# Designing a minibinder against human C11orf68

This site on human C11orf68 (UPF0696 protein) poses a mixed chemical problem. A binder has to cover a helical patch of methionine and alanine while accommodating the glutamates, glutamines, aromatic rings and loop backbone nearby. All structures and binding outcomes here are computed predictions, and none comes from an assay.

Target sequence: EDGFTAEHLAAEAMAADMDPWLVFDARTTPATELDAWLAKYPPSQVTRYGDPGSPNSEPVGWIAVYGQGYSPNSGDVQGLQAAWEALQTSGRPITPGTLRQLAITHHVLSGKWLMHLAPGFKLDHAWAGIARAVVEGQLQVAKVSPRAKEGGRQVICVYTDDFTDRLGVLEADSAIRAAGIKCLLTYKPDVYTYLGIYRANRWHLCPTLYESRFQLGGSARGSRVLDRANNVELT

Starting binder: SITIRIEIRRGDRTYYFYWVIEDPERLRRFLELILRWLRYLGVDEVTIRIYADSPEEAREFAEILRELFKELGFKDVTIRVEGDKVEVTGTL

Predicted starting complex, target first:
């Protein structure tokens, strides 16, 4: 009984990805409409299944903002998964470098900074800052989970298009900090998600590549960023 | 453990999901849960790939998927079994 909970959560996560999303798309919507949209759909009030009294009457899987330069490209996910399967049966060692090379070869290079916040003003304020940064061009795309019935923490995901481009990942961290975000951020390349590699995995791989901690007055970037794979501070 | 890949086409979008199930006894329940969600969501095409521990187990999984796709109303069902691998594709 208890052992089937993970399967239910996985199925629900699949459903959230496929349910309708509430999207502000700067490619087709004037920036002057953003503030009204944010006021209508605060993530602490948008409910997953359209509860009475919420601003949405239909299920919402994610709330997202697409920047002017957003160009969706998942890469060769089928080829990535096939190569991963072949590698697992080859007897060759699997290391973080193996994952990096697979991601490069198959052009599955996206990743995301993640932050977890409780519902309420802090979450809504953080999301509004991120959304403005996306529309203004400092970030490319972000999404936030809607409010679950249980009222647990919600997640904001801020995407970058190439996890191997360290400078680009650090610039996204800086843009997040410039929007006033002070909580812990973690960075996960999408390749780990597409291959089903989570923290507890048999290869002892670490899906979290970077951690970012806010730092007042210390770093030129306003944060301290740690490379978790090499245990090296980058800032 | 059992690796499951799911590729889903819905309109002009394709979705990719990847799961690992540790207990084979839970496989049918998980696949049924997934396929019921996909039918509710109104997808166009589903391909499920499972990697078993033996060719015998792969054939067992193929039969499970055949039954579930049929029970849940999927059409044009194609089943391939190759060694330890099974692939089932169906449409709604």
């Amino acid at each position: 009984e208890d052992g089937f909970t993970a399967e239910h959560l996985a199925a629900e996560a699949m459903a959230a990805d496929m349910d309708p999303w509430l999207v502000f798309d700067a490619r087709t919507t004037p920036a002057t409409e953003l503030d009204a949209w944010l006021a209508k759909y605060p993530p602490s009030q948008v409910t997953r299944y359209g509860d009475p009294g919420s601003p949405n009457s239909e299920p919402v899987g994610w709330i997202a903002v697409y920047g002017q330069g957003y160009s969706p490209n998942s890469g060769d996910v089928q080829g990535l998964q096939a190569a991963w399967e072949a590698l697992q049966t080859s007897g060759r060692p699997i290391t973080p470098g193996t994952l990096r090379q697979l991601a490069i070869t198959h052009h599955v290079l996206s990743g995301k900074w993640l932050m977890h916040l409780a519902p309420g003003f802090k979450l809504d304020h953080a999301w509004a800052g991120i959304a403005r940064a996306v529309v203004e061009g400092q970030l490319q795309v972000a999404k936030v989970s809607p409010r679950a019935k249980e009222g647990g923490r919600q997640v904001i995901c801020v995407y970058t298009d190439d996890f191997t481009d360290r400078l680009g990942v650090l610039e996204a961290d800086s843009a997040i900090r410039a929007a006033g975000i002070k909580c812990l951020l973690t960075y996960k390349p999408d390749v780990y998600t597409y291959l089903g590699i989570y923290r507890a995995n048999r290869w002892h791989l670490c899906p979290t590549l970077y951690e970012s901690r806010f730092q007042l007055g210390g770093s030129a970037r306003g944060s301290r960023v740690l490379d978790r794979a090499n245990n090296v501070e980058l800032t | 453990s059992i690796t499951i890949r799911i590729e889903i086409r819905r309109g002009d979008r394709t979705y990719y999901f990847y799961w690992v199930i540790e207990d084979p006894e839970r496989l049918r329940r998980f696949l049924e849960l997934i396929l019921r969600w996909l039918r509710y969501l109104g997808v166009d095409e589903v391909t499920i790939r499972i990697y078993a521990d033996s060719p015998e187990e792969a054939r067992e999984f193929a039969e499970i998927l055949r039954e579930l796709f049929k029970e849940l109303g999927f059409k044009d069902v194609t089943i391939r079994v190759e060694g330890d691998k099974v692939e089932v594709t169906g449409t709604l």

The starting binder lays its first helix and first two strands against the target stretch from Gly3 to Met18, while its sheet also reaches target Gln81 and Glu85. Each trial alters the parent sequence, meaning the best design so far.

## 1. Position 30

If tryptophan is introduced in place of Phe30, the predicted verdict for binding is severe impairment. In the binder's first helix, phenylalanine rests against target Phe4 and Glu7. The indole instead meets target Ala6, Glu7 and Ala10, hydrogen-bonding to the glutamate, while binder Trp19 loses target Met14 and binder Arg26 loses target Gly3. The larger, more polar ring may unsettle neighbouring packing. Phe30 stays.

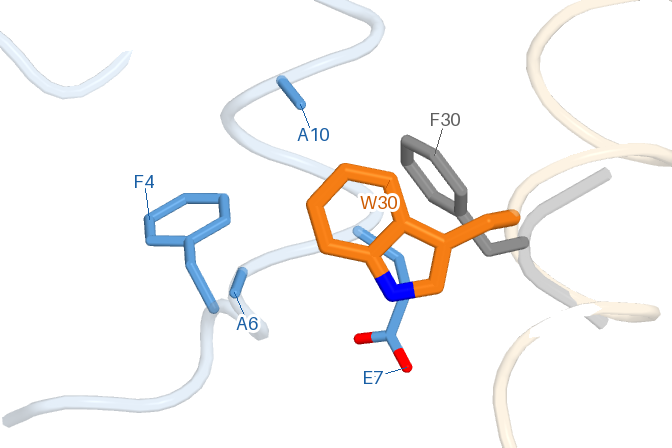
Tryptophan (orange) in place of Phe30 (gray), with target Phe4, Ala6, Glu7 and Ala10 (blue). In every panel, a dashed line is a polar contact in that particular model; only those that persist from model to model count as bonds in the text.

## 2. Positions 20, 22 and 85

The binder with threonine in place of Val20, aspartate in place of Glu22 and arginine in place of Lys85 is a far weaker predicted hit than the parent sequence. None of the original residues holds a steady contact. Thr20 and Asp22 only graze the target, while Arg85, in the fifth strand, forms a salt bridge with target Glu85. The binder shifts, and its Arg10 loses a hydrogen bond to the backbone of target Met18. No single mutation can be blamed, and the set is dropped.

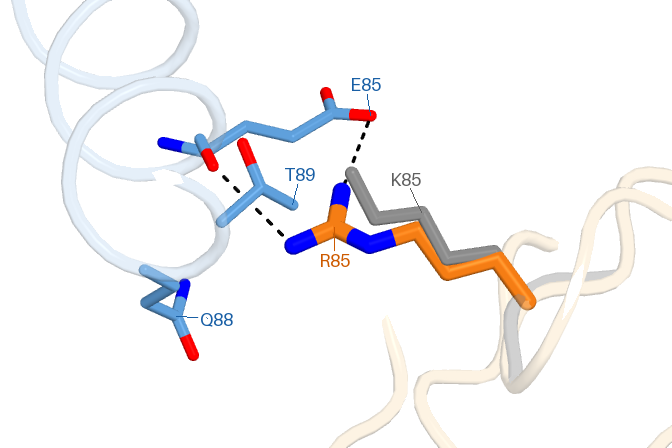
Arginine in place of Lys85 near target Glu85, Gln88 and Thr89, with the old binder overlaid on the new pose.

## 3. Position 5

Following the introduction of tyrosine in place of Arg5, the modelled complex is much less stable. Both first-strand side chains lie against target Gln81 and Glu85, but the salt bridge to the glutamate becomes a hydrogen bond. The binder moves, separating its Tyr18 from target Leu195 and its Trp19 from target Met14. A rigid ring may fit this polar spot poorly. Arg5 stays.

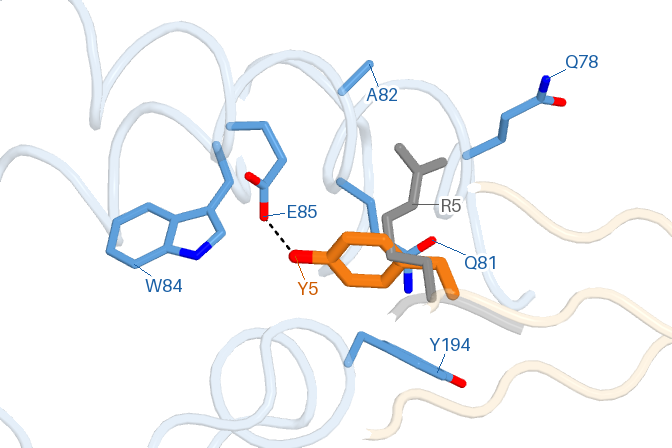
Tyrosine in place of Arg5, with target Gln81, Trp84 and Glu85.

## 4. Positions 15, 21 and 22

With tryptophan in place of Tyr15, valine in place of Ile21 and aspartate in place of Glu22, predicted binding strength seems far lower than for the parent sequence. Trp15, in the second strand, keeps the contact with target Met18 and adds a hydrogen bond to the backbone of target Asp17, but binder Phe17 loses both residues. Positions 21 and 22 make no steady contact before or after. Asp22 also appears in trial 2, making it a suspect, though an unproven one. The parent sequence stands.

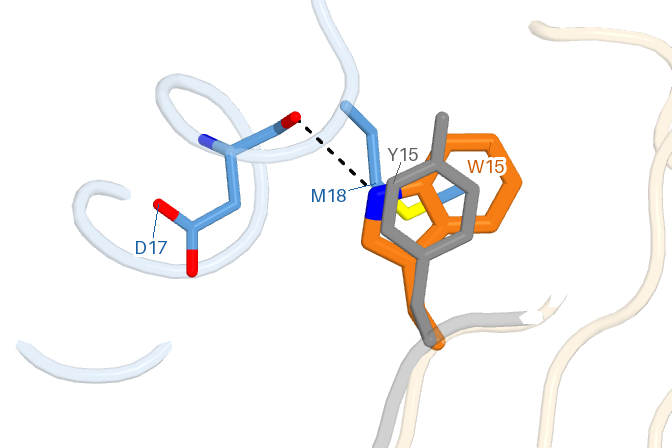
Tryptophan in place of Tyr15, with target Asp17 and Met18.

## 5. Positions 15 and 42

Tryptophan in place of Tyr15 is assessed with lysine in place of Gly42. The predicted verdict is a gain. Trp15 leans on target Met18 as tyrosine does, loop position 42 remains without a steady partner, and binder Arg5 loses its packing against target Glu85. These contacts do not explain the improvement. Both mutations are carried forward.

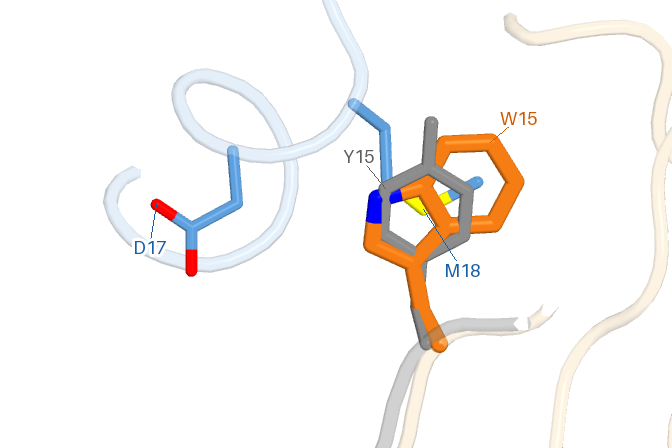
Tryptophan in place of Tyr15, beside target Asp17 and Met18.

## 6. Positions 5, 8, 49 and 51

It would seem that leucine in place of Arg5, methionine in place of Ile8, histidine in place of Arg49 and leucine in place of Tyr51 leave predicted affinity about where it was. Leu5 retains target Gln81, and Met8 reaches target Met14 as well as Met18. In the third strand, His49 gives up a faint contact with target Glu85, and Leu51 trades that glutamate for target Thr89. Binder Phe17 loses target Asp17 and Met18, so gains and losses may cancel. None is kept.

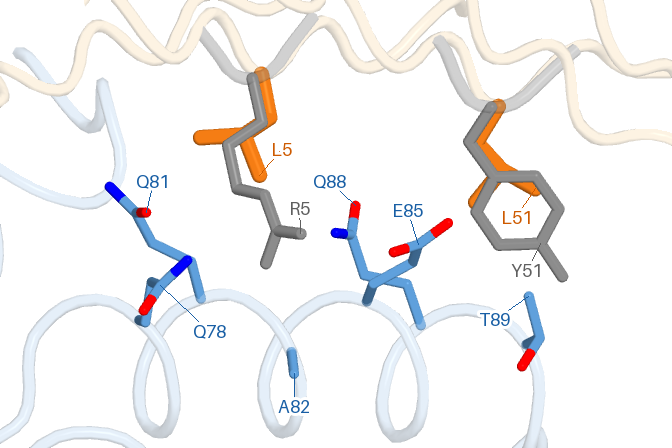
Leucine in place of both Arg5 and Tyr51, with target Gln81, Glu85 and Thr89.

## 7. Positions 5, 8, 26 and 49

If glutamine is introduced in place of Arg5, leucine in place of Ile8, histidine in place of Arg26 and asparagine in place of Arg49, the predicted verdict is essentially no change. Gln5 leaves target Gln81, Leu8 preserves the packing on target Met18, and Asn49 has no steady partner. In the first helix, His26 replaces a salt bridge to target Glu7 with a hydrogen bond. These arginines appear replaceable in this combination, but the parent sequence stands.

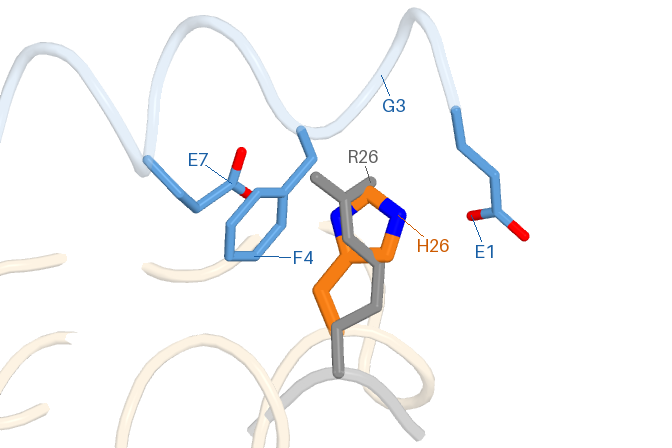
Histidine in place of Arg26, with target Gly3, Phe4 and Glu7.

## 8. Positions 10, 21, 49 and 51

The binder with lysine in place of Arg10, valine in place of Ile21, glutamate in place of Arg49 and arginine in place of Tyr51 is a stronger predicted hit than the parent sequence. Arg51 turns simple packing against target Glu85 into a salt bridge. The other three make no steady contact, so position 10 forfeits its hydrogen bond to the backbone of target Met18. Moving the positive charge along the third strand plausibly helps, although no mutation is isolated. All four are carried forward.

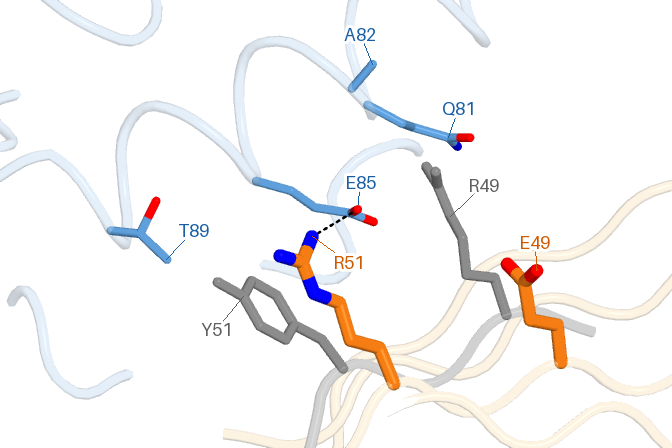
Arginine in place of Tyr51 and glutamate in place of Arg49, with target Gln81, Glu85 and Thr89.

## 9. Position 70

Following the introduction of glutamate in place of Lys70, the modelled complex is about equally stable. This second-helix position has no steady target contact with either charge. Binder Arg51 loses its salt bridge without evident cost, which cautions against crediting that bridge alone for trial 8. The parent sequence is unchanged.

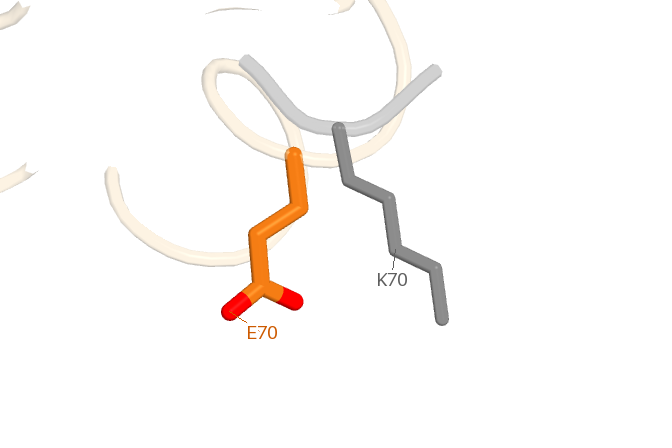
Glutamate in place of Lys70, with no target residue near enough to show.

## 10. Positions 20, 30 and 37

With isoleucine in place of Val20 and tyrosine in place of both Phe30 and Trp37, predicted binding strength seems lower than for the parent sequence. Trp37, in the first helix, spans target Ala11, Glu12, Met14, Ala15 and Tyr49. Tyrosine keeps only Ala15, hydrogen-bonding to its backbone and to target Asp19. Tyr30 loses target Ala10, Ile20 trades target Gly196 for Trp203, and the binder shifts. Losing the broad indole surface is a plausible cause, though untested alone. The set is dropped.

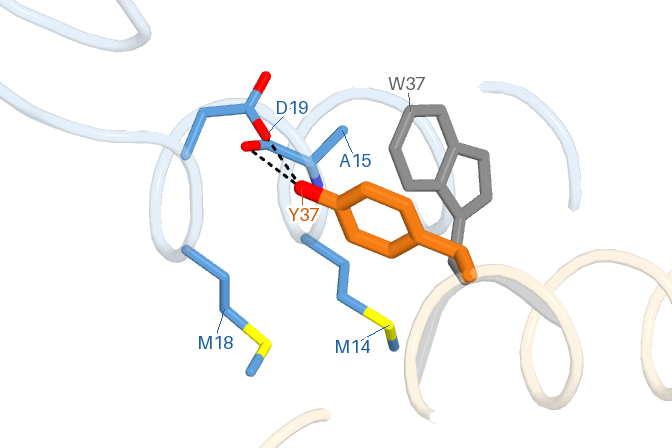
Tyrosine in place of Trp37 near target Met14, Ala15, Met18 and Asp19, with the old binder overlaid on the new pose.

## 11. Positions 20, 32 and 70

Threonine in place of Val20 is assessed with arginine in place of Glu32 and glutamate in place of Lys70. The predicted verdict is neutral. In the second strand, valine touches only target Gly196. Threonine nestles against target Trp84 and Trp203, hydrogen-bonds to Trp84 and the target's Leu195 backbone, and pairs backbone to backbone with Gly196. Positions 32 and 70 have no steady contacts. The richer interface brings no evident net benefit, and the parent sequence stands.

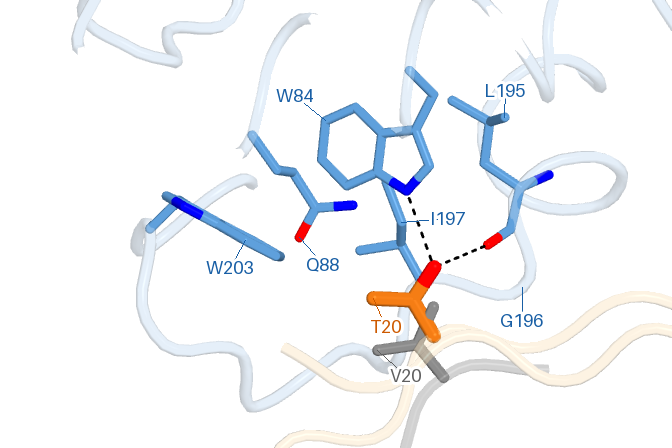
Threonine in place of Val20, with target Trp84, Leu195, Gly196 and Trp203.

## 12. Positions 20, 29 and 70

It would seem that threonine in place of Val20, glutamate in place of Arg29 and glutamate in place of Lys70 leave predicted affinity higher. Thr20 repeats its network, its hydroxyl offering hydrogen bonds that valine's side chain cannot. In the first helix, Arg29 rests on target Phe4, whereas Glu29 merely brushes target His8. Only positions 29 and 32 differ from trial 11, so a more acidic helix may help, although direct contacts do not show why. All three mutations are carried forward.

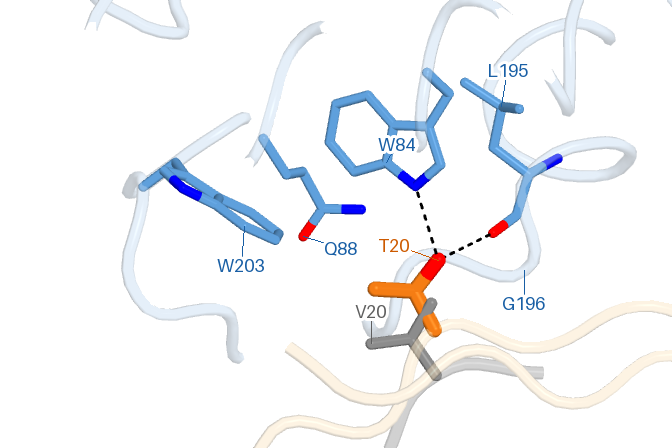
Threonine in place of Val20, with target Trp84, Gln88, Leu195, Gly196 and Trp203.

## 13. Position 17

If methionine is introduced in place of Phe17, the predicted verdict for binding is severe impairment. From the second strand, phenylalanine covers target Met14, Asp17 and Met18, while methionine reaches only Met14. Binder Trp19 also loses target Met14, and binder Thr20 its packing against target Trp84. A flexible chain apparently cannot replace the flat ring. Phe17 stays.

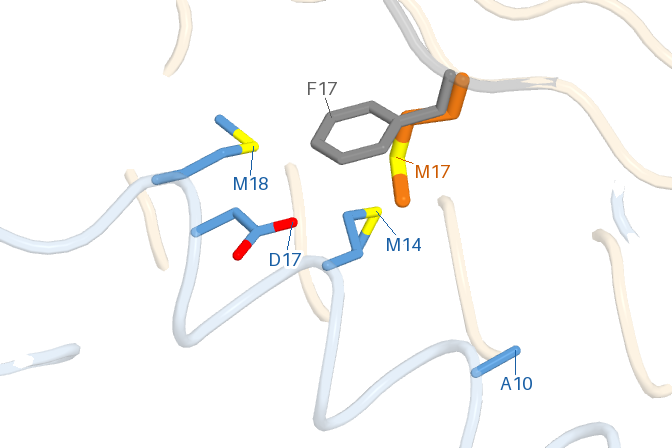
Methionine in place of Phe17, with target Ala10, Met14, Asp17 and Met18.

## 14. Position 51

The binder with histidine in place of Arg51 is predicted to be a hit comparable to the parent sequence. A hydrogen bond to target Glu85 replaces the salt bridge and packing, suggesting that a polar partner suffices here. Arg51 stays.

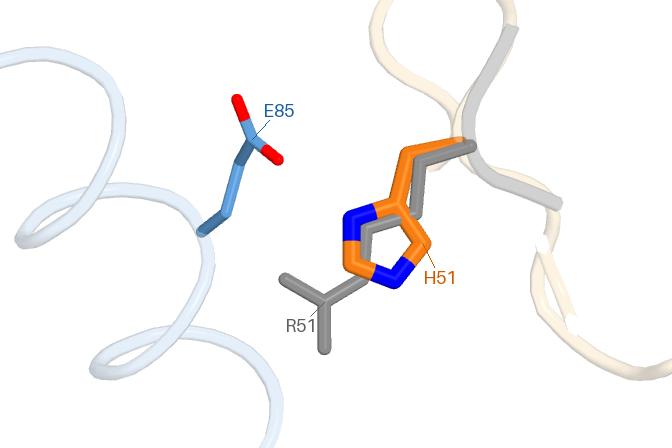
Histidine in place of Arg51, with target Glu85.

## The resulting design

The best design comes from trial 12 and is predicted to bind far better than the start, with a confidently modelled interface. Its mutations are Lys10, Trp15, Thr20, Val21, Glu29, Lys42, Glu49, Arg51 and Glu70.

Final binder: SITIRIEIRKGDRTWYFYWTVEDPERLREFLELILRWLRYLKVDEVTIEIRADSPEEAREFAEILRELFEELGFKDVTIRVEGDKVEVTGTL

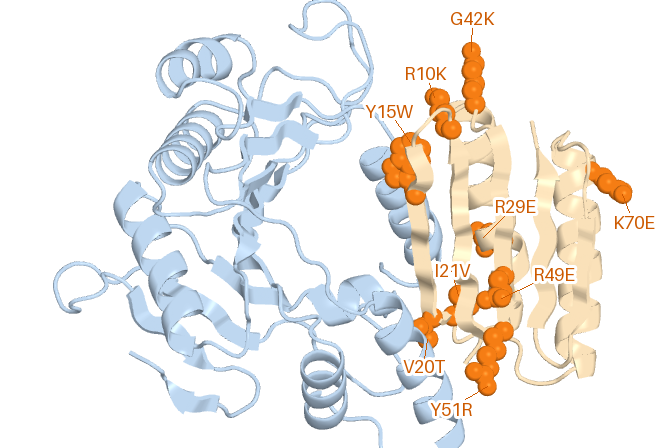
The final complex, with the target pale blue, the binder pale orange and side chains that differ from the start as orange spheres.

## What this target wants

The predictions favor broad hydrophobic cover from target Ala10 to Met18. The binder's Phe17 and Phe30 have the clearest support, followed by Trp37, with Ile8, Trp15, Trp19, Ile34, Leu38 and Leu41 completing the surface.

Around that patch, the favored designs supply polar partners. Binder Thr20 fits between target Trp84 and the loop at Gly196, while binder Thr3, Arg5, Tyr18 and Arg51 surround target Glu85. Histidine serves about equally well at position 51.

The predictions argue against tryptophan at binder position 30, tyrosine at 5, methionine at 17 and, less certainly, aspartate at 22. Every trial that shifts the binder fares worse, and added hydrogen bonds do not reliably make up for lost hydrophobic packing.